Q: We are working on a small designed binder for an SRPBCC domain-containing protein from Chloroflexota, a family whose fold typically encloses a ligand-binding cavity. The target sequence is: MTTNAAHKPSNEDEVVRKALTVPLSPTAAFTLWTEQIQSWWPTGHSRSGDPNTCIVMETGVGGRFYERTSHGIEYEWGRILVWEPPYHLAYHWYLGSGPMPPTRVDVFFTAVTDGETLVSVEHRGPALIGDLWWLNNSRYRAAWDVVLPAYGRSASKQACA
And the starting binder is: SNKFKYSKRIKQELGKRADKWYEKNALNGELTDENRDKFVDRFYDEEIDEMDPNASEAELKAGLRKLLDKKLKMIGYGM

Computed backbone of the complex, before any changes:
């Protein structure tokens, strides 16, 4: 039994797990995911569909994760649950278009070598949403197959700058 | 009927097809009861081999309709 209380053991279908290694320190990788999220979040992966929407992750536990459209309309995507820079971020990710029921995303930033970080994503639904998780988890898996490589490309560009 | 479960694969496939169907039809007012039943009929015809062979067609379609309505309700909360 590990002492890591950041997530529960589960089979592959109950948690969407994705990871990649980036050529950044943990501090830089955490900052890129959070303060610089606007610089890499893929166009079209927003609630509004506005190609000019701004993506914001407010710092600290309880901070909002949201978009603000070019017309000033805000759509909340979630709230910060864990803010432990540079190693651990977690937030709600609301299912569909509302705050109910929430899913949870954990992002772990683990140093591999000087200047390299393993970025690990774990996306899980609450146990009580059962059918809703199964009805939607392939959608989330497909979305991460777009989002995480976009992060990785941005990390590589930043390292070369 | 109400007392049996569909496999994870059936739920996942229903969800994927419902997402595509919603994307095409929601803004045109085409999420009617009749069109939901047609969606379920097509899904049933295509996936029957993966479902409980001891349940009647009526029971399976009613359960699929409940899953579809539940999925669509969650999509529509932010619309």
């Amino acid at each position: 039994m590990t002492t890591n209380a950041a997530h529960k053991p589960s089979n592959e279908d109950e948690v969407v797990r994705k990871a990649l290694t980036v050529p950044l320190s943990p501090t830089a990788a955490f900052t890129l995911w959070t303060e610089q999220i606007q610089s890499w979040w893929p166009t079209g992966h927003s609630r509004s569909g506005d190609p000019n929407t701004c993506i914001v992750m407010e710092t600290g536990v309880g901070g909002r994760f949201y978009e603000r459209t070019s017309h000033g309309i805000e759509y909340e995507w979630g709230r910060i649950l864990v803010w432990e820079p540079p190693y651990h971020l977690a937030y709600h990710w609301y299912l569909g278009s509302g705050p109910m029921p929430p899913t949870r995303v954990d992002v772990f930033f683990t140093a591999v070598t000087d200047g390299e970080t393993l970025v690990s994503v774990e996306h899980r639904g609450p146990a009580l949403i059962g059918d809703l998780w199964w009805l939607n988890n392939s959608r989330y898996r497909a979305a991460w197959d777009v989002v995480l490589p976009a992060y990785g490309r941005s990390a590589s560009k930043q390292a070369c700058a | 009927s109400n007392k049996f479960k569909y496999s994870k694969r059936i739920k996942q496939e229903l969800g994927k097809r419902a997402d595509k169907w919603y994307e095409k039809n929601a803004l045109n007012g085409e999420l009617t009861d009749e069109n939901r039943d047609k969606f379920v009929d097509r899904f049933y015809d295509e996936e029957i081999d993966e479902m409980d062979p001891n349940a009647s067609e009526a029971e399976l379609k009613a359960g699929l309709r409940k899953l579809l309505d539940k999925k669509l309700k969650m999509i529509g909360y932010g619309m």
Where does the binder sit?

A: Mostly on one target helix. The binder's helix 1 and helix 3 lie against target residues from Asp131 to Arg139. In helix 1, Lys8 and Lys11 pack on target Trp134, Lys11 also forms a salt bridge with Asp131, Gln12 hydrogen-bonds to Asn137, and Asp19 pairs with Arg139. In helix 3, Lys71 is the busiest residue, and Met74 packs on Pro101 and Leu132. Both the structures and the effects on binding discussed here are calculated by computer; none has been measured.

Q: Take the mutant with D19E in helix 1 and K71V in helix 3. How does it fare?

A: It is predicted to bind far more weakly than the baseline, which stays as it was. Asp19 had a salt bridge with target Arg139. Lys71 packed on Leu135, hydrogen-bonded to its backbone and also hydrogen-bonded to Asn136. The mutant has no reliably modelled placement, so its new contacts can't be read. One likely factor is that valine's side chain cannot hydrogen-bond, but the swaps came together and neither can be singled out.

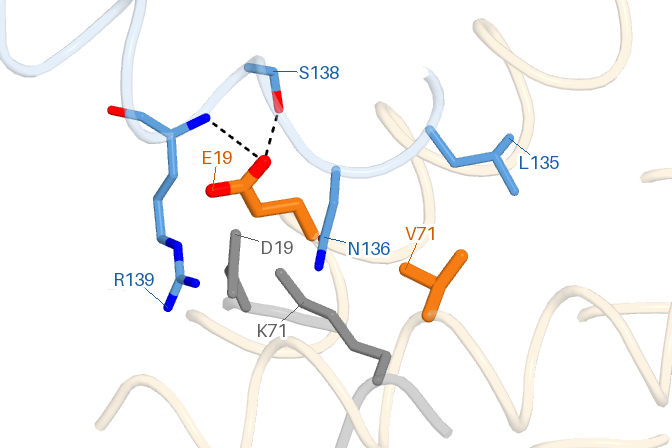
Close-up of K71V and D19E, with the old side chains gray, the new ones orange and target residues Leu135, Asn136, Ser138 and Arg139 blue. Here and below, any dashes link polar atoms that lie close in one sampled model; the discussion ignores those that don't recur across predictions.

Q: And Q12T with K71W, again one swap in each helix?

A: Computed binding goes down sharply, and the baseline is kept. Gln12 gave a hydrogen bond to target Asn137, and Lys71 held its contacts with Leu135 and Asn136. The model doesn't settle on a trustworthy pose for the mutant. Tryptophan is much bulkier than lysine and uncharged, so it may be a poor substitute at 71, though Q12T could share the blame.

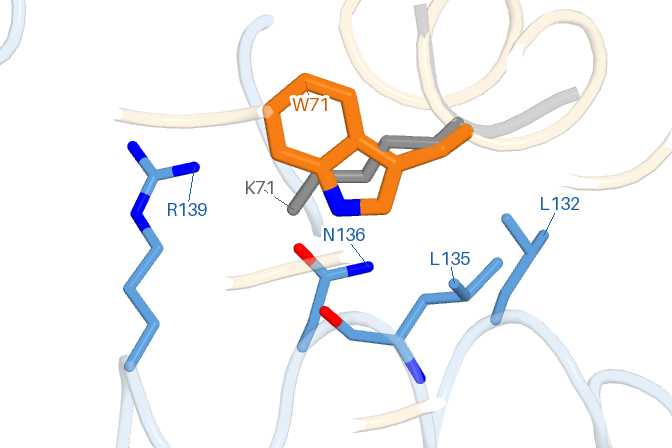
Close-up of K71W laid onto the earlier design's pose, with target residues Leu132, Leu135, Asn136 and Arg139.

Q: What about G15A in helix 1 and M74F in helix 3?

A: This mutant strongly underperforms the unchanged baseline in silico. Gly15 only grazes target Leu135, while Met74 packs on Pro101 and Leu132. Phenylalanine is hydrophobic too, so the lost contacts don't explain the size of the drop, and the mutant's own pose is too uncertain to help.

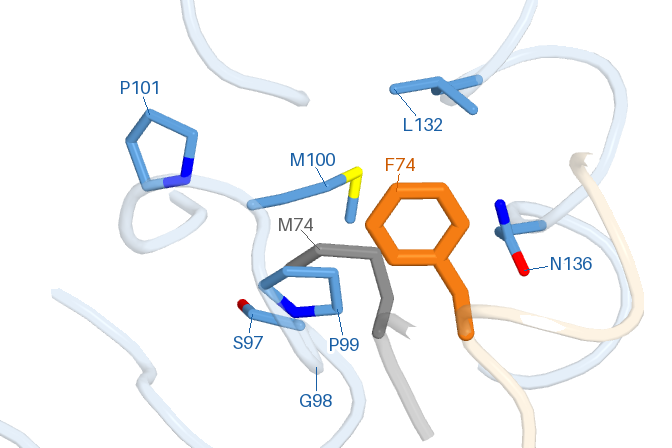
Close-up of M74F, with target residues Ser97, Gly98, Pro99, Met100, Pro101, Leu132 and Asn136.

Q: Next, Q12D with K70F?

A: The pair is computed to be highly unfavorable, so the baseline stands. Gln12 loses a side chain that reached target Asn137, and Lys70 one that packed on Leu132. Aspartate is shorter than glutamine and may not reach as far. That is only a guess, since the mutant's binding pose is unresolved.

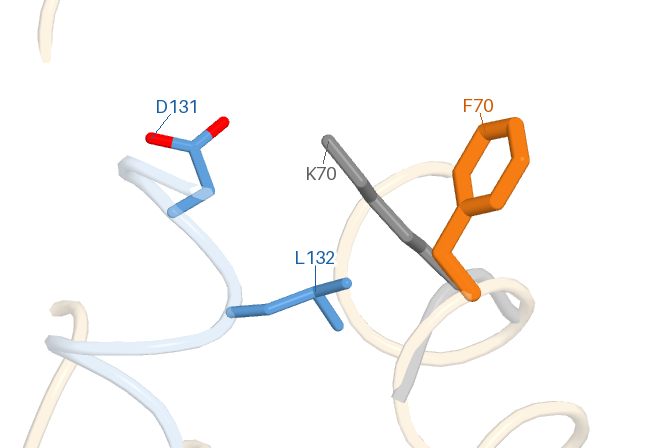
Close-up of K70F laid onto the earlier design's pose, with target residues Asp131 and Leu132.

Q: K71R keeps the positive charge. How does it do with I75A, also in helix 3?

A: Binding is predicted to be severely impaired, and nothing is carried forward. Ile75 has no steady contact with the target, whereas Lys71 has several. Arginine is bulkier than lysine, so keeping the charge may not be enough to keep Lys71's role. No dependable pose emerges to test that, and I75A may contribute.

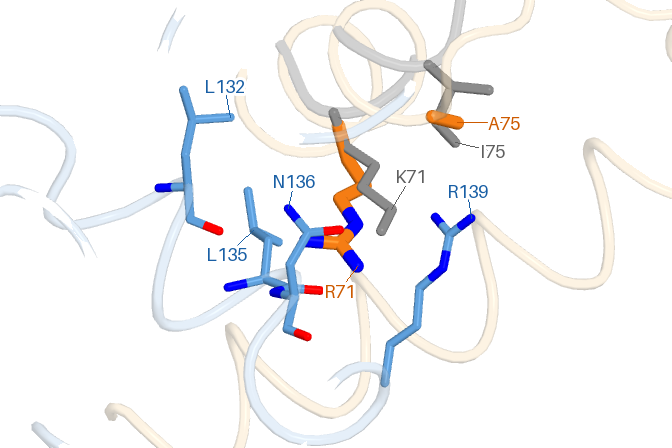
Close-up of K71R and I75A laid onto the earlier design's pose, with target residues Leu132, Leu135, Asn136 and Arg139.

Q: Then K16S in helix 1 with M74R in helix 3?

A: The mutant is predicted to bind much more weakly than the retained baseline. Lys16 packed on target Ser138, and Met74 on Pro101 and Leu132. Arginine would bring a charge to that largely nonpolar patch, a plausible cost, but the two effects can't be separated and the new pose is unclear.

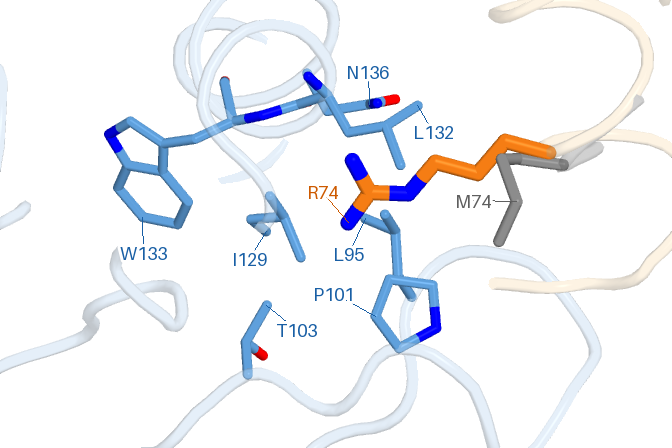
Close-up of M74R laid onto the earlier design's pose, with target residues Leu95, Pro101, Thr103, Ile129, Leu132, Trp133 and Asn136.

Q: How about two phenylalanines, K11F and K71F?

A: In silico they underperform by a wide margin, leaving the baseline in place. Lys11 had packed on target Asp131 and Trp134 and made a salt bridge with Asp131; Lys71 had its hydrogen bonds to Leu135 and Asn136. Phenylalanine's side chain can make neither kind of polar contact, which probably hurts, although the model offers no firm pose to confirm it.

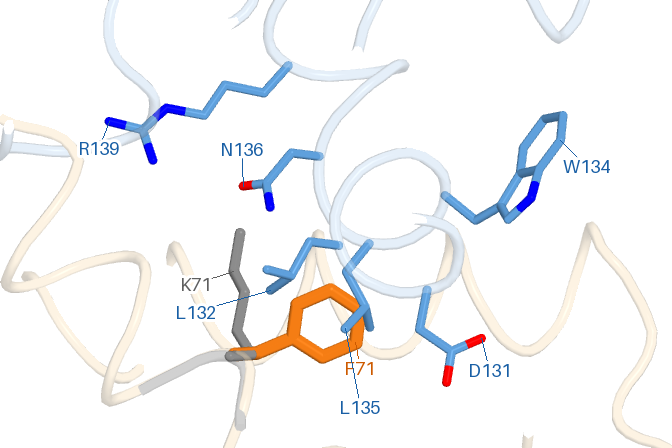
Close-up of K71F laid onto the earlier design's pose, with target residues Asp131, Leu132, Trp134, Leu135, Asn136 and Arg139.

Q: Suppose K71R is paired instead with M79Y, in the loop at the binder's end?

A: Computed binding again goes down a great deal, and the baseline doesn't change. Met79 merely brushes target Ser97 at this stage, so the loss of Lys71 looks the likelier problem. K71R has now fared badly beside two different partners, but it has not been tried alone, and this mutant's placement is also uncertain.

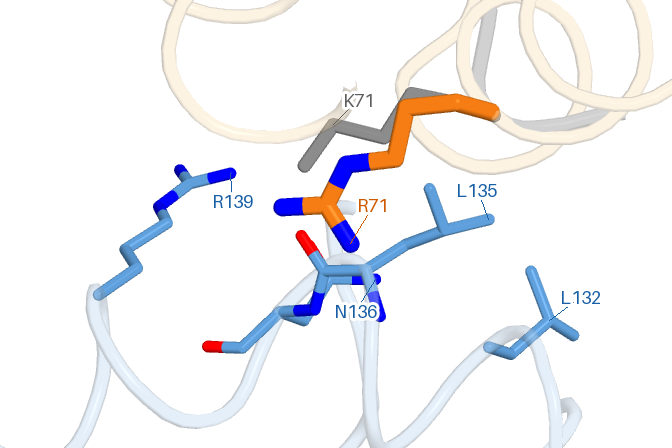
Close-up of K71R laid onto the earlier design's pose, with target residues Leu132, Leu135, Asn136 and Arg139.

Q: What do L67Q and K70R do, both in helix 3?

A: Together they are computed to be very unfavorable, so neither is kept. Leu67 packed on target Asp131 and Lys70 on Leu132. L67Q trades a nonpolar side chain for a polar one, while K70R keeps the charge. The contacts don't show why the drop is so large, and the mutant has no convincing pose.

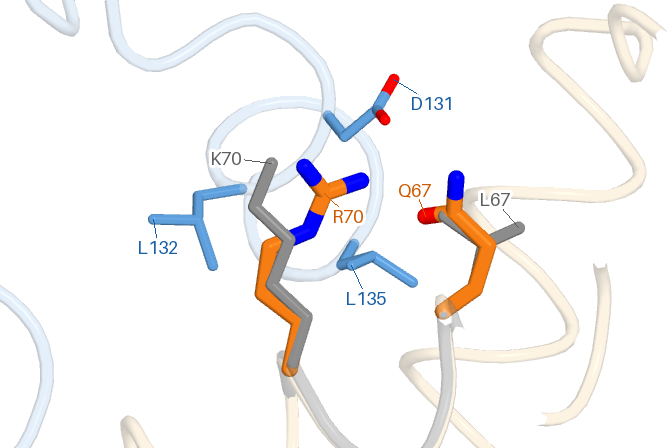
Close-up of K70R and L67Q laid onto the earlier design's pose, with target residues Asp131, Leu132 and Leu135.

Q: Now K11M in helix 1 with Y77W near the end of helix 3?

A: This mutant outperforms the baseline in silico by a large margin and replaces it. Met11 gives up the salt bridge but still packs on target Asp131 and Trp134, and adds Leu135. Residue 77 changes more: Tyr77 scarcely met Ser97, while Trp77 packs on Arg47, Ser97, Gly98 and Pro99. Met79 also gains packing on Ala143. Tryptophan's large aromatic surface plausibly helps, but the gain belongs to the pair.

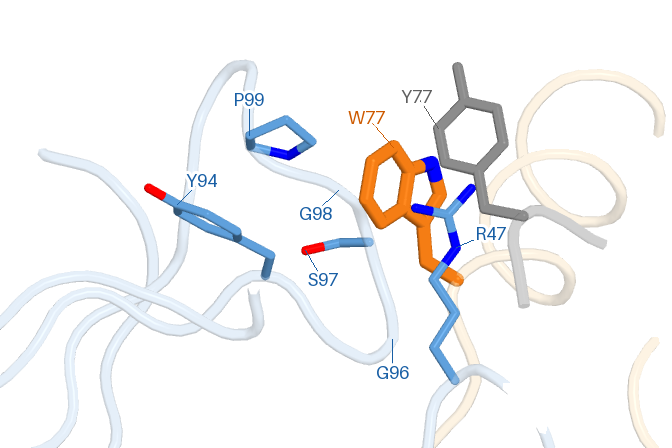
Close-up of Y77W, with the old binder laid onto the new pose and target residues Arg47, Tyr94, Gly96, Ser97, Gly98 and Pro99.

Q: From that new baseline, what happens with W77G and M79Y?

A: The mutant is predicted to bind more weakly, a plain loss rather than a collapse, and the baseline keeps Trp77 and Met79. Gly77 has only a marginal contact with target Arg47. Tyr79 packs on Tyr94, Gly98 and Pro99, but the hydrogen bond from residue 79's backbone to His45 is gone, as is Met74's packing on Leu132. Glycine has no side chain to replace tryptophan's surface, which probably accounts for part of the loss.

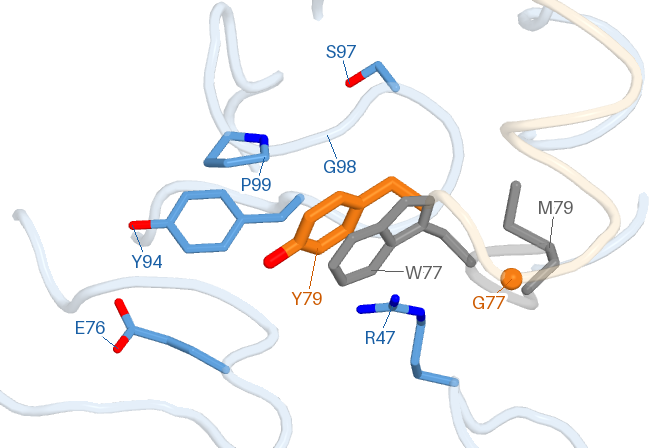
Close-up of M79Y and W77G, with the old binder laid onto the new pose and target residues Arg47, Glu76, Tyr94, Ser97, Gly98 and Pro99.

Q: And I75H with M79G?

A: Binding is predicted to be badly impaired, and the baseline is retained. His75 does gain a hydrogen bond and packing with target Arg139, where Ile75 had little contact. Gly79, however, loses everything Met79 had: the backbone hydrogen bond to His45 and packing on Gly96, Arg139, Tyr140 and Ala143. The whole pose shifts, and Met74 moves onto Leu95. The missing side chain at 79 may outweigh the gain at 75.

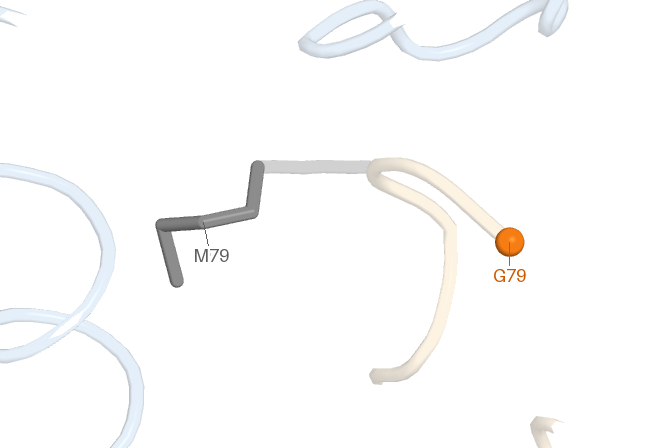
Close-up of M79G, with the old binder laid onto the new pose and no target residue close enough to be drawn.

Q: What if M11W and K71Q are combined?

A: The mutant falls far below the baseline in computed binding, so Met11 and Lys71 remain. Met11 packed on target Asp131, Trp134 and Leu135. Glutamine at 71 is polar but shorter than lysine and uncharged, so it may not recover the contacts with Leu135 and Asn136. Tryptophan's bulk at 11 could matter as well, and the pose is too doubtful to decide.

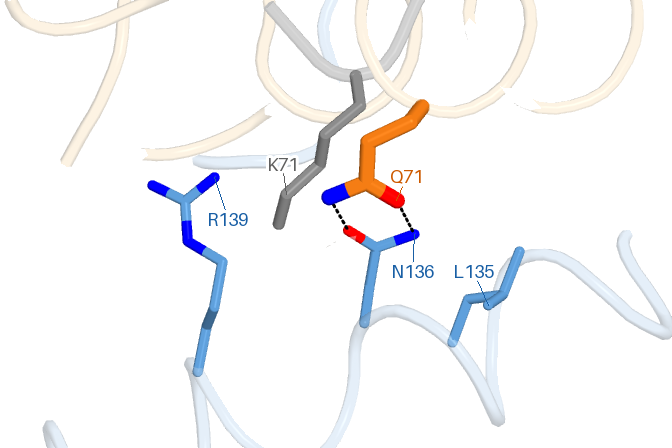
Close-up of K71Q, with target residues Leu135, Asn136 and Arg139.

Q: K16A in helix 1 and L67D in helix 3?

A: They are computed to be strongly unfavorable, and the baseline holds. Lys16 packed on target Ser138; Leu67 now has just a slight contact with Leu135. L67D introduces a negative charge in the neighborhood of target Asp131, which may repel it. No clear pose backs this up, and K16A may also contribute.

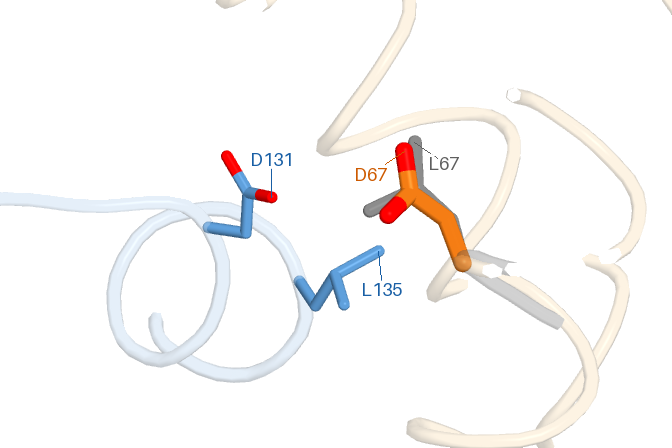
Close-up of L67D laid onto the earlier design's pose, with target residues Asp131 and Leu135.

Q: How does G76T at the end of helix 3 do with M79F in the loop?

A: It is predicted to improve binding, clearly though not hugely, and becomes the baseline. Phe79 exchanges Met79's contacts for packing on target Trp41, Trp93, Leu95, Tyr140, Ala143 and Trp144. Thr76 gains a hydrogen bond to Arg47 through its backbone, not its side chain. Met74's packing on Leu132 is lost. A nonpolar aromatic ring suits such an aromatic-rich pocket, so Phe79 is a plausible contributor, but the swaps were not separated.

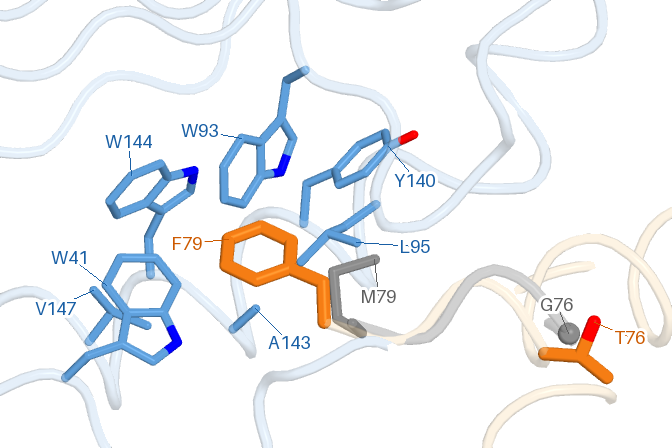
Close-up of M79F and G76T, with target residues Trp41, Trp93, Leu95, Tyr140, Ala143, Trp144 and Val147.

Q: Last, L27K in a loop and E46K in helix 2?

A: Computed binding stays about the same, so the baseline is left alone. Neither position has a steady contact with the target before or after, which fits the lack of effect.

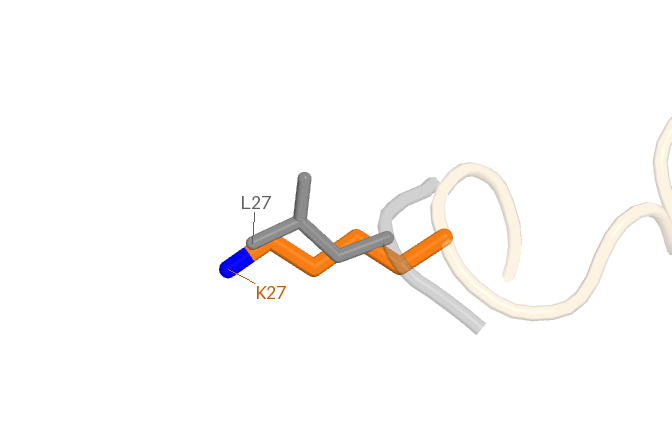
Close-up of L27K, with no target residue close enough to be drawn.

Q: So which design comes out best?

A: The one carrying K11M, Y77W, G76T and M79F, predicted to bind far more tightly than the start. Its sequence is: SNKFKYSKRIMQELGKRADKWYEKNALNGELTDENRDKFVDRFYDEEIDEMDPNASEAELKAGLRKLLDKKLKMITWGF

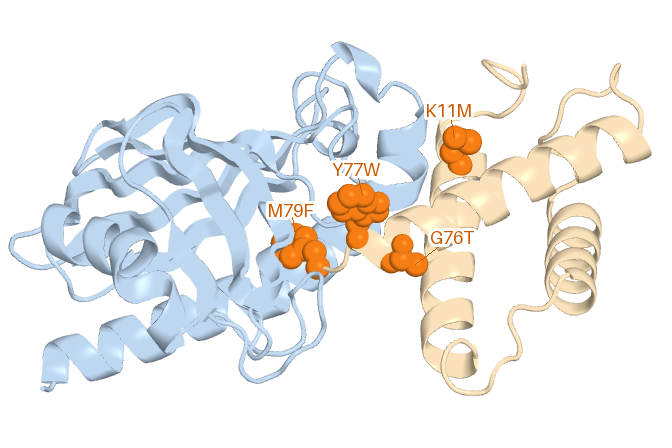
The whole final complex, with the target pale blue, the binder pale orange and the side chains that differ from the start shown as orange spheres.

Q: What, then, does this target want from a binder?

A: The predictions favor two anchored regions. At the end of helix 3 and the loop after it, they favor large nonpolar aromatics: Trp77 against the target's Arg47 and Leu95 to Pro99, and Phe79 in the pocket lined by Trp41, Trp93, Tyr140 and Trp144. Glycine at either position went with a loss, though always beside another swap.

Along the target helix, they favor keeping Lys71, which hydrogen-bonds to Leu135's backbone and to Asn136. Valine, tryptophan, arginine, phenylalanine and glutamine there all came with large losses, but never alone. Met11 suits the patch around Trp134 and Leu135, while Asp19 keeps a salt bridge with Arg139 and Gln12 now hydrogen-bonds to Asp13.

More tentatively, it seems wise to avoid polar or acidic swaps at Leu67, and to leave Lys16, Lys70 and Met74 as they are, since every mutant that changed them did much worse. Positions far from the target, such as 27 and 46, appear to offer little to gain.